# Nanobody design against a Burkholderiaceae response regulatory domain-containing protein

The nanobody covers a patch of the target, a response regulatory domain-containing protein from Burkholderiaceae, formed mainly by one helix and the loop leading into it. The surface mixes hydrophobic and charged side chains. All structures and binding effects described here are computational predictions, with no experimental measurements behind them.

Target sequence: MNTARPLDRGTIVLIEDDAHTREALSTLLSDLGATVLAVADAEDGCATAIEALPDAVICDIVLPGMDGFYLIQSLREHEIRHGVEPAVAIALTGHDDEVHRLRSFAEGFQHFLTKPADIDALVAVLTAAINRRAR

Starting nanobody: EVQLVESGGGLVQPGGSLRLSCAASGFTLSDDYMHWVRQAPGKGLEWIGRISNSGGTTYAPSLKSLVTISRDNSKNTLYLQMNSLRAEDTATYYCVREPADGGGNSSLHWGQGTTVTVSS

Predicted complex (target, then binder):
Amino acid sequence: MNTARPLDRGTIVLIEDDAHTREALSTLLSDLGATVLAVADAEDGCATAIEALPDAVICDIVLPGMDGFYLIQSLREHEIRHGVEPAVAIALTGHDDEVHRLRSFAEGFQHFLTKPADIDALVAVLTAAINRRAR
Amino acid sequence: EVQLVESGGGLVQPGGSLRLSCAASGFTLSDDYMHWVRQAPGKGLEWIGRISNSGGTTYAPSLKSLVTISRDNSKNTLYLQMNSLRAEDTATYYCVREPADGGGNSSLHWGQGTTVTVSS
Repeated sequence: MNTARPLDRGTIVLIEDDAHTREALSTLLSDLGATVLAVADAEDGCATAIEALPDAVICDIVLPGMDGFYLIQSLREHEIRHGVEPAVAIALTGHDDEVHRLRSFAEGFQHFLTKPADIDALVAVLTAAINRRAR
Repeated sequence: EVQLVESGGGLVQPGGSLRLSCAASGFTLSDDYMHWVRQAPGKGLEWIGRISNSGGTTYAPSLKSLVTISRDNSKNTLYLQMNSLRAEDTATYYCVREPADGGGNSSLHWGQGTTVTVSS
């Protein structure tokens, strides 16, 4: 594994409505080796994740229109129905209250990070997700 | 002062049913989002579901067929109906108020909890 590109061969779907944040995270993760499929809303995010079968999904739970809980519910339902290995799902939010955190885990997120994202924590989670699939 | 008081816990046999109550005071229960959360002995907190200010309910997928959240606005009381109880449902059950205007952890109000024991 190339330690300068720890996310090499990884596919990540990123759902973030703020264009600046979406571009910044996409660039960072791409520079670390990932293929990043970035979208602005939950509906496009779910469709993209179902088609691409990514190693990981990063989703803001507060989104205009359908929220990140809609996305994770739809994605987990699809994965169960079709026998697909679940993507590692990371909630990323500006709201860090305990109820939203607990709901995130119950709905199928494995990780909960607050904005602004701790890049080291995010990369560690993504690296583990990519390595799980590369076996 | 906002208060949430859970009741209705106790000992129940596997396969049984139980309805928990959460009596609210200091606010109008139907103005806000109300949640049920549980904590099994030695385990972390687990979200069960919520009822929105409009009355819509959402549940944790693993519990969706086993639980129902409802409220009685005339009594300012929230309910959790649990069916087909199993040993793993042994926990302390909390109701939690999430104000509709948001505000993070400092705005949440938790009840004291009521304990359910499912004896195998």

Numbering is sequential along each chain and follows no antibody scheme. Mutations are always in the binder, and each variant is compared with the working design, the best one so far.

At the start, binder His35, Val96 and Leu108 surround target Val99, while framework residues Val37, Leu45 and Trp47 cover target Leu102. Binder Arg50 lies near target Arg103, and binder Asn105 meets target Asp97 and Glu98 where the helix begins.

## 1. T58Y

Relative to the starting design, T58Y is predicted to be strongly detrimental to binding. Thr58, in CDR2, only grazes target Gln73, Arg103 and Glu107, and with tyrosine there the binder has no reliable placement. The ring may be too bulky for this edge of the interface.

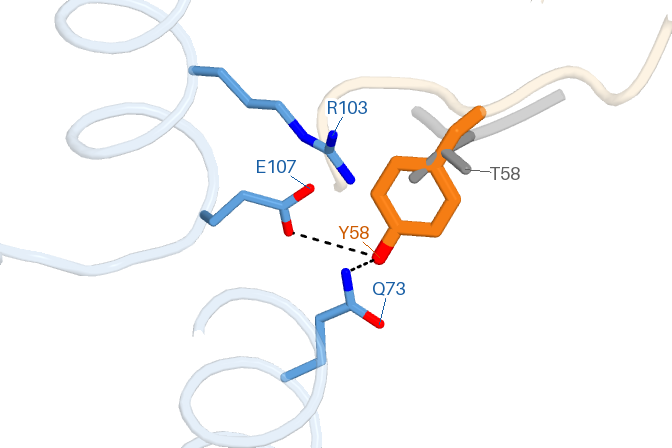
T58Y with target Gln73, Arg103 and Glu107; close-ups show the old side chain in gray, the new one in orange and target residues in blue. The close-ups each come from a single predicted structure, whose polar contacts are dashed; a bond that most other predictions lack is treated as absent in the text.

## 2. L108F

Within CDR3, L108F strongly disfavors predicted binding. Binder Leu108 rests against target Val99, whereas the phenylalanine variant yields no dependable model of the complex. Both side chains are hydrophobic, so the rigid, wider ring is plausibly the wrong shape for this spot.

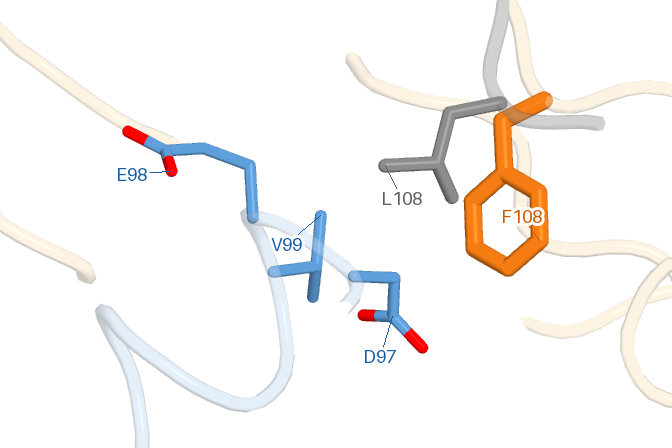
L108F laid onto the earlier design's pose, with target Asp97, Glu98 and Val99.

## 3. R50W+Y59N

With R50W+Y59N, both in CDR2, predicted binding improves. Binder Arg50 holds a positive charge close to target Arg103, while Trp50 lies against that arginine without the repulsion. Binder Tyr59 brushes target Glu107, and Asn59 makes no lasting contact. Relief of the charge conflict is the likelier cause, though the pair is not separated. This variant becomes the working design.

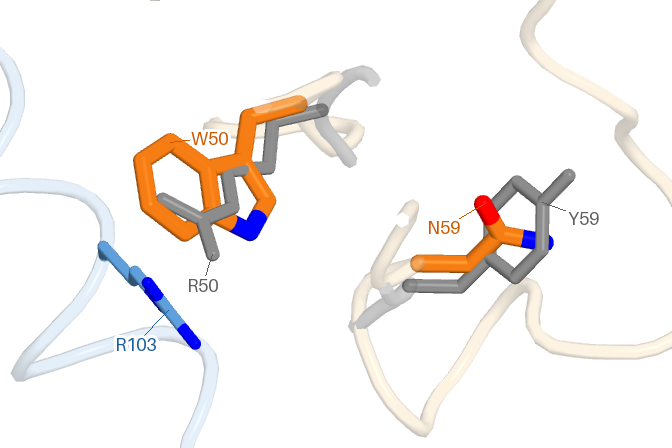
R50W+Y59N with target Arg103.

## 4. V96Y+N105H

In terms of predicted binding, V96Y+N105H is a step backward from the working design. In CDR3, Tyr96 touches target Val99 as valine did. Binder Asn105 sits against target Asp97 and hydrogen-bonds to the backbone of target Glu98, and His105 keeps neither contact.

Binder Leu108 also leaves target Val99, although binder Glu98 gains a hydrogen bond to target His100. Losing the asparagine's contacts may explain the decline, but either mutation could contribute.

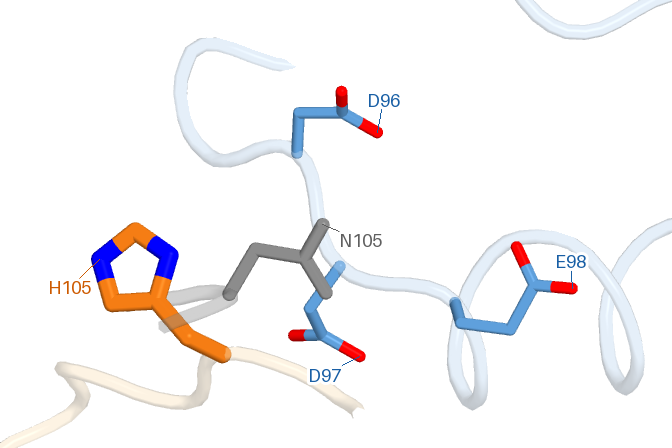
N105H with target Asp96, Asp97 and Glu98.

## 5. W50E+G103Y

The W50E+G103Y variant's modelled grip on the target is tighter than before. Binder Glu50 replaces the tryptophan's packing against target Arg103 with a salt bridge. In CDR3, Tyr103 reaches target His95, where glycine made no steady contact. Complementary charge and added packing could both help, and both mutations pass into the working design.

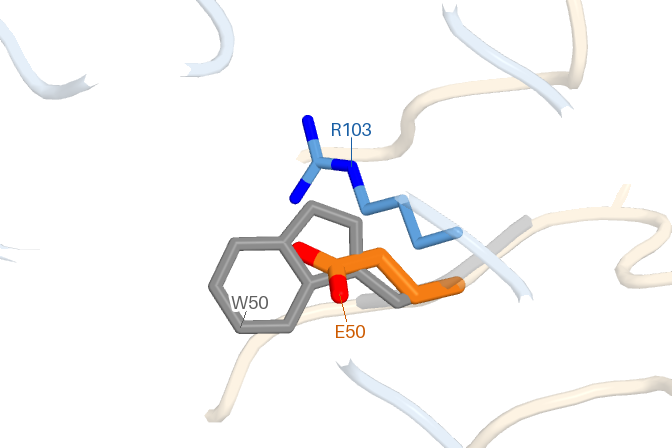
W50E with target Arg103.

## 6. L29I+E50R

For the L29I+E50R variant, predicted affinity declines sharply, and no trustworthy pose emerges. Leu29, in CDR1, has no stable target contact to lose. E50R, however, removes the salt bridge to target Arg103 and restores a like charge, making it the more probable culprit of the two.

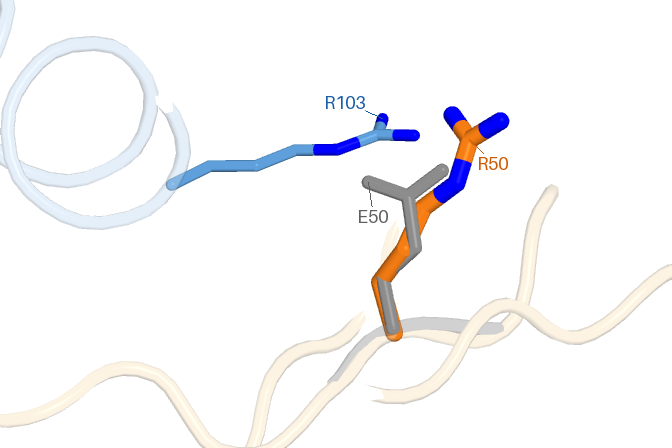
E50R superposed on the earlier design's pose, with target Arg103.

## 7. S54G

Relative to the working design, S54G is expected to be neutral for binding. Neither serine nor glycine at this CDR2 position engages the target steadily, which fits the lack of effect. The working design keeps Ser54.

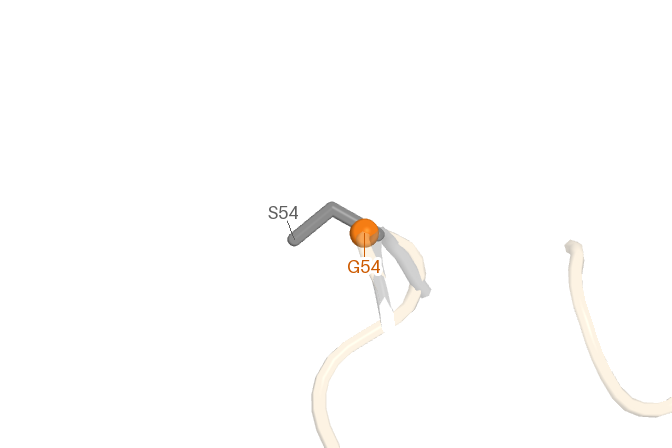
S54G, with no target residue close enough to draw.

## 8. E50R

On its own, E50R strongly disfavors computed binding. The salt-bridge partner of target Arg103 is gone, and the binder can no longer be placed with confidence. The charge reversal is thus enough to do the damage without L29I. The starting design accommodated Arg50, but this comparison suggests that an acid suits the position far better.

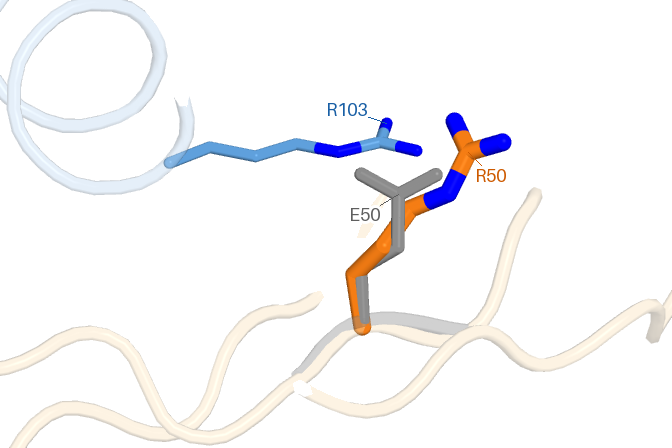
E50R alone, laid onto the earlier design's pose, with target Arg103.

## 9. H35Y+E50L

With H35Y+E50L, predicted binding suffers badly, and the complex has no well-defined arrangement. His35, in CDR1, sits against target Val99, where a larger tyrosine may crowd the helix. Binder Leu50 cannot form the glutamate's salt bridge to target Arg103. Either change, or both, could account for the loss.

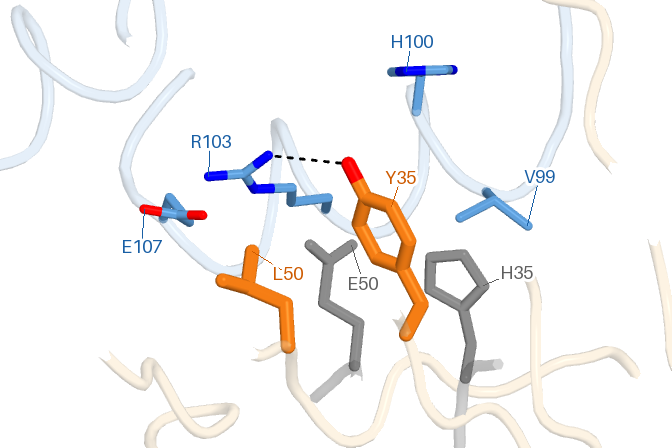
H35Y+E50L with target Val99, His100, Arg103 and Glu107.

## 10. H35L+Y103H

For modelled binding, H35L+Y103H is a large step backward. It alters two packing contacts, binder His35 with target Val99 and binder Tyr103 with target His95, and leaves no reliable pose to inspect. Both variants that replace His35 fare poorly, hinting that histidine fits well here, but each carries a second mutation.

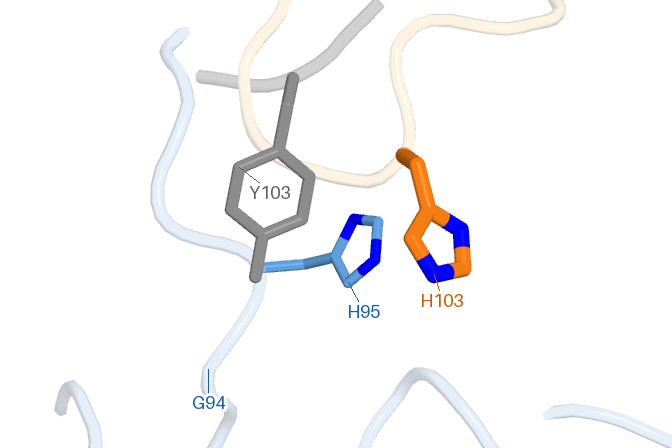
Y103H laid onto the earlier design's pose, with target Gly94 and His95.

## 11. Y103L

The Y103L variant's predicted grip is about as tight as before. Binder Tyr103 lies against target His95, while leucine only skims it. This suggests that the aromatic contact contributes modestly at most. Tyr103 stays in the working design.

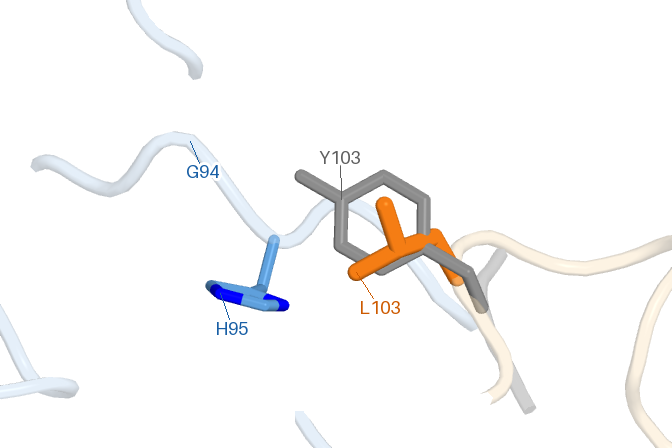
Y103L with target Gly94 and His95.

## 12. L108K

For the L108K variant, computed affinity improves. Binder Lys108 keeps the leucine's contact with target Val99 and adds a salt bridge to target Asp97. Lysine seems to suit this boundary between hydrophobic and acidic surface, offering a flexible carbon chain and a charged tip that phenylalanine lacks.

The surrounding contacts shift too. Binder Trp47 gains packing with target Glu107, binder Glu50 now also lies against target Arg103, and binder Glu98 hydrogen-bonds to target His100. Binder Val37, Val96 and Trp110 lose their contacts with target Leu102, Val99 and Glu98, respectively. L108K joins the working design.

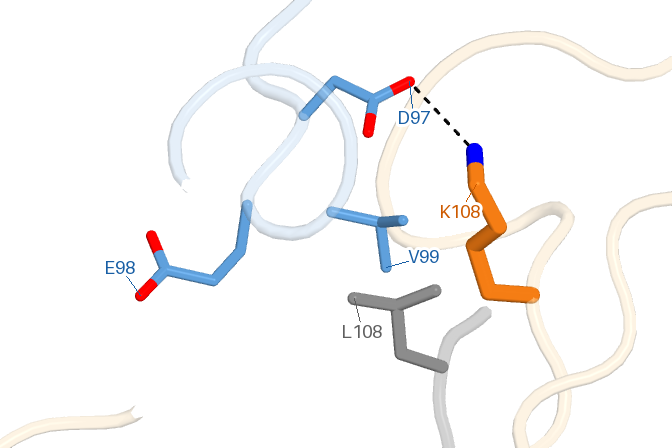
L108K with target Asp97, Glu98 and Val99.

## 13. E98S

Relative to the working design, E98S is predicted to be detrimental to binding. Binder Glu98, in CDR3, sits near the like charge of target Asp97 but hydrogen-bonds to target His100. Serine engages neither. Binder Asn105 also loses its hydrogen bonds to target Asp96, and binder Glu50 its packing on target Arg103.

New contacts from binder Val96 to target Val99 and binder Ser106 to target Asp97 do not make up the difference. The glutamate may help position CDR3, a benefit that would outweigh its charge conflict.

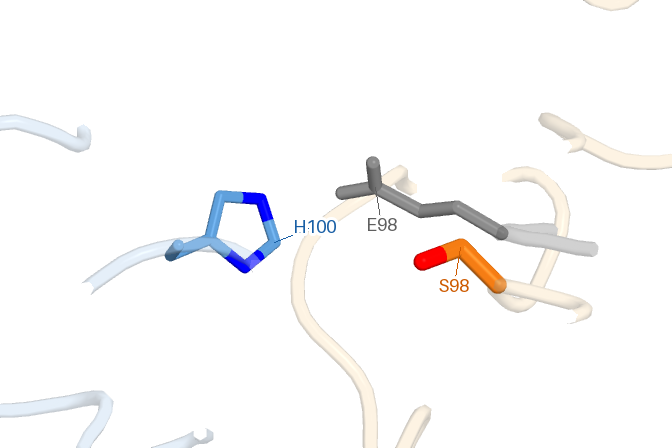
E98S with target His100.

## 14. E98G+K108R

Within CDR3, E98G+K108R strongly disfavors predicted binding. Binder Arg108 retains the salt bridge to target Asp97 and the contact with target Val99, but Gly98 gives up the bond to target His100. Backbone hydrogen bonds from binder Gly104 and Asn105 to target Asp97 and Asp96 disappear, as does the packing of binder Glu50 on target Arg103.

Binder Gly102 and Tyr103 form new hydrogen bonds to target His100 and Asp67, respectively, suggesting a rearranged loop. Glycine's flexibility could be responsible, though a cost from the larger arginine cannot be excluded.

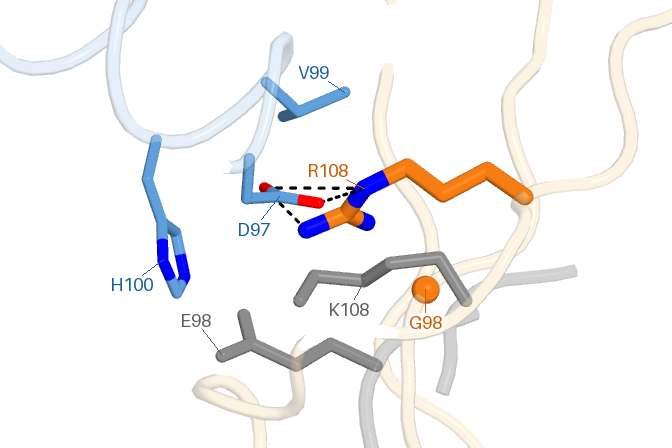
E98G+K108R with target Asp97, Val99 and His100.

## 15. N105R

With N105R, modelled binding suffers. Binder Asn105 hydrogen-bonds to the backbone of target Asp96 and Glu98 and nestles against target Asp97, whereas arginine merely brushes target His95. Binder Tyr103 loses target Val62 and His95, and binder Gly104 loses its bond to target Asp97, although binder Val96 regains target Val99. Even beside this acidic stretch, a compact fit to the backbone appears to matter more than positive charge.

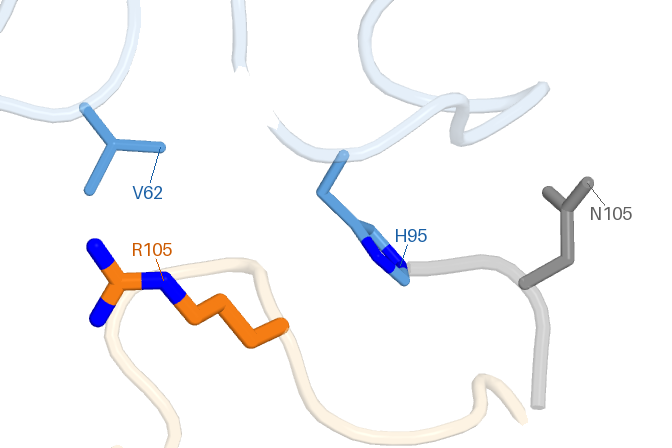
N105R with target Val62 and His95, the old binder laid onto the new pose.

## 16. N59Y+N105S

In terms of predicted binding, N59Y+N105S is a large step backward. Binder position 59 has no steady target contact with either residue, and Ser105 keeps none of the asparagine's. Binder Tyr103 again leaves target Val62 and His95, and binder Glu50 stops packing on target Arg103, while binder Val96 returns to target Val99. Serine may be too short to stand in for asparagine, but its effect is not isolated from that of N59Y.

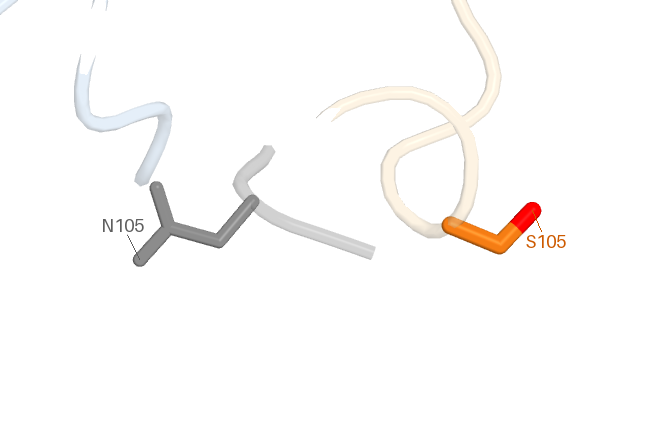
N105S, the old binder laid onto the new pose, with no target residue close enough to draw.

## What the target wants from a binder

The best design is the variant from trial 12, carrying R50E+Y59N+G103Y+L108K relative to the start. It is predicted to bind far better than the starting nanobody, and its interface is modelled with confidence.

Final sequence: EVQLVESGGGLVQPGGSLRLSCAASGFTLSDDYMHWVRQAPGKGLEWIGEISNSGGTTNAPSLKSLVTISRDNSKNTLYLQMNSLRAEDTATYYCVREPADGYGNSSKHWGQGTTVTVSS

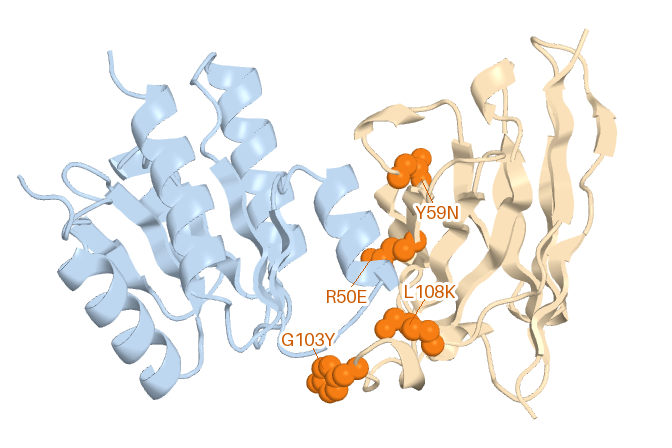
The whole final complex, with the target in pale blue, the binder in pale orange and side chains that differ from the start as orange spheres.

The predictions favor a packed center flanked by complementary charges. Binder His35 and Trp110 cover target Val99, binder Leu45 and Trp47 cover target Leu102, and binder Trp47 and Pro61 reach target Glu107. Of these binder residues only His35 is varied, and never alone. Binder position 50 does best with an acid facing target Arg103, and position 108 with a lysine spanning target Val99 and Asp97.

In CDR3, the predictions favor Asn105 for bonding to the target backbone and Glu98 for bonding to target His100. Binder position 103 accepts tyrosine or leucine, and position 54 in CDR2 accepts serine or glycine. The predictions argue against arginine at binder position 50, phenylalanine at 108, replacing Asn105, and shortening binder Glu98 merely because it lies near a like charge.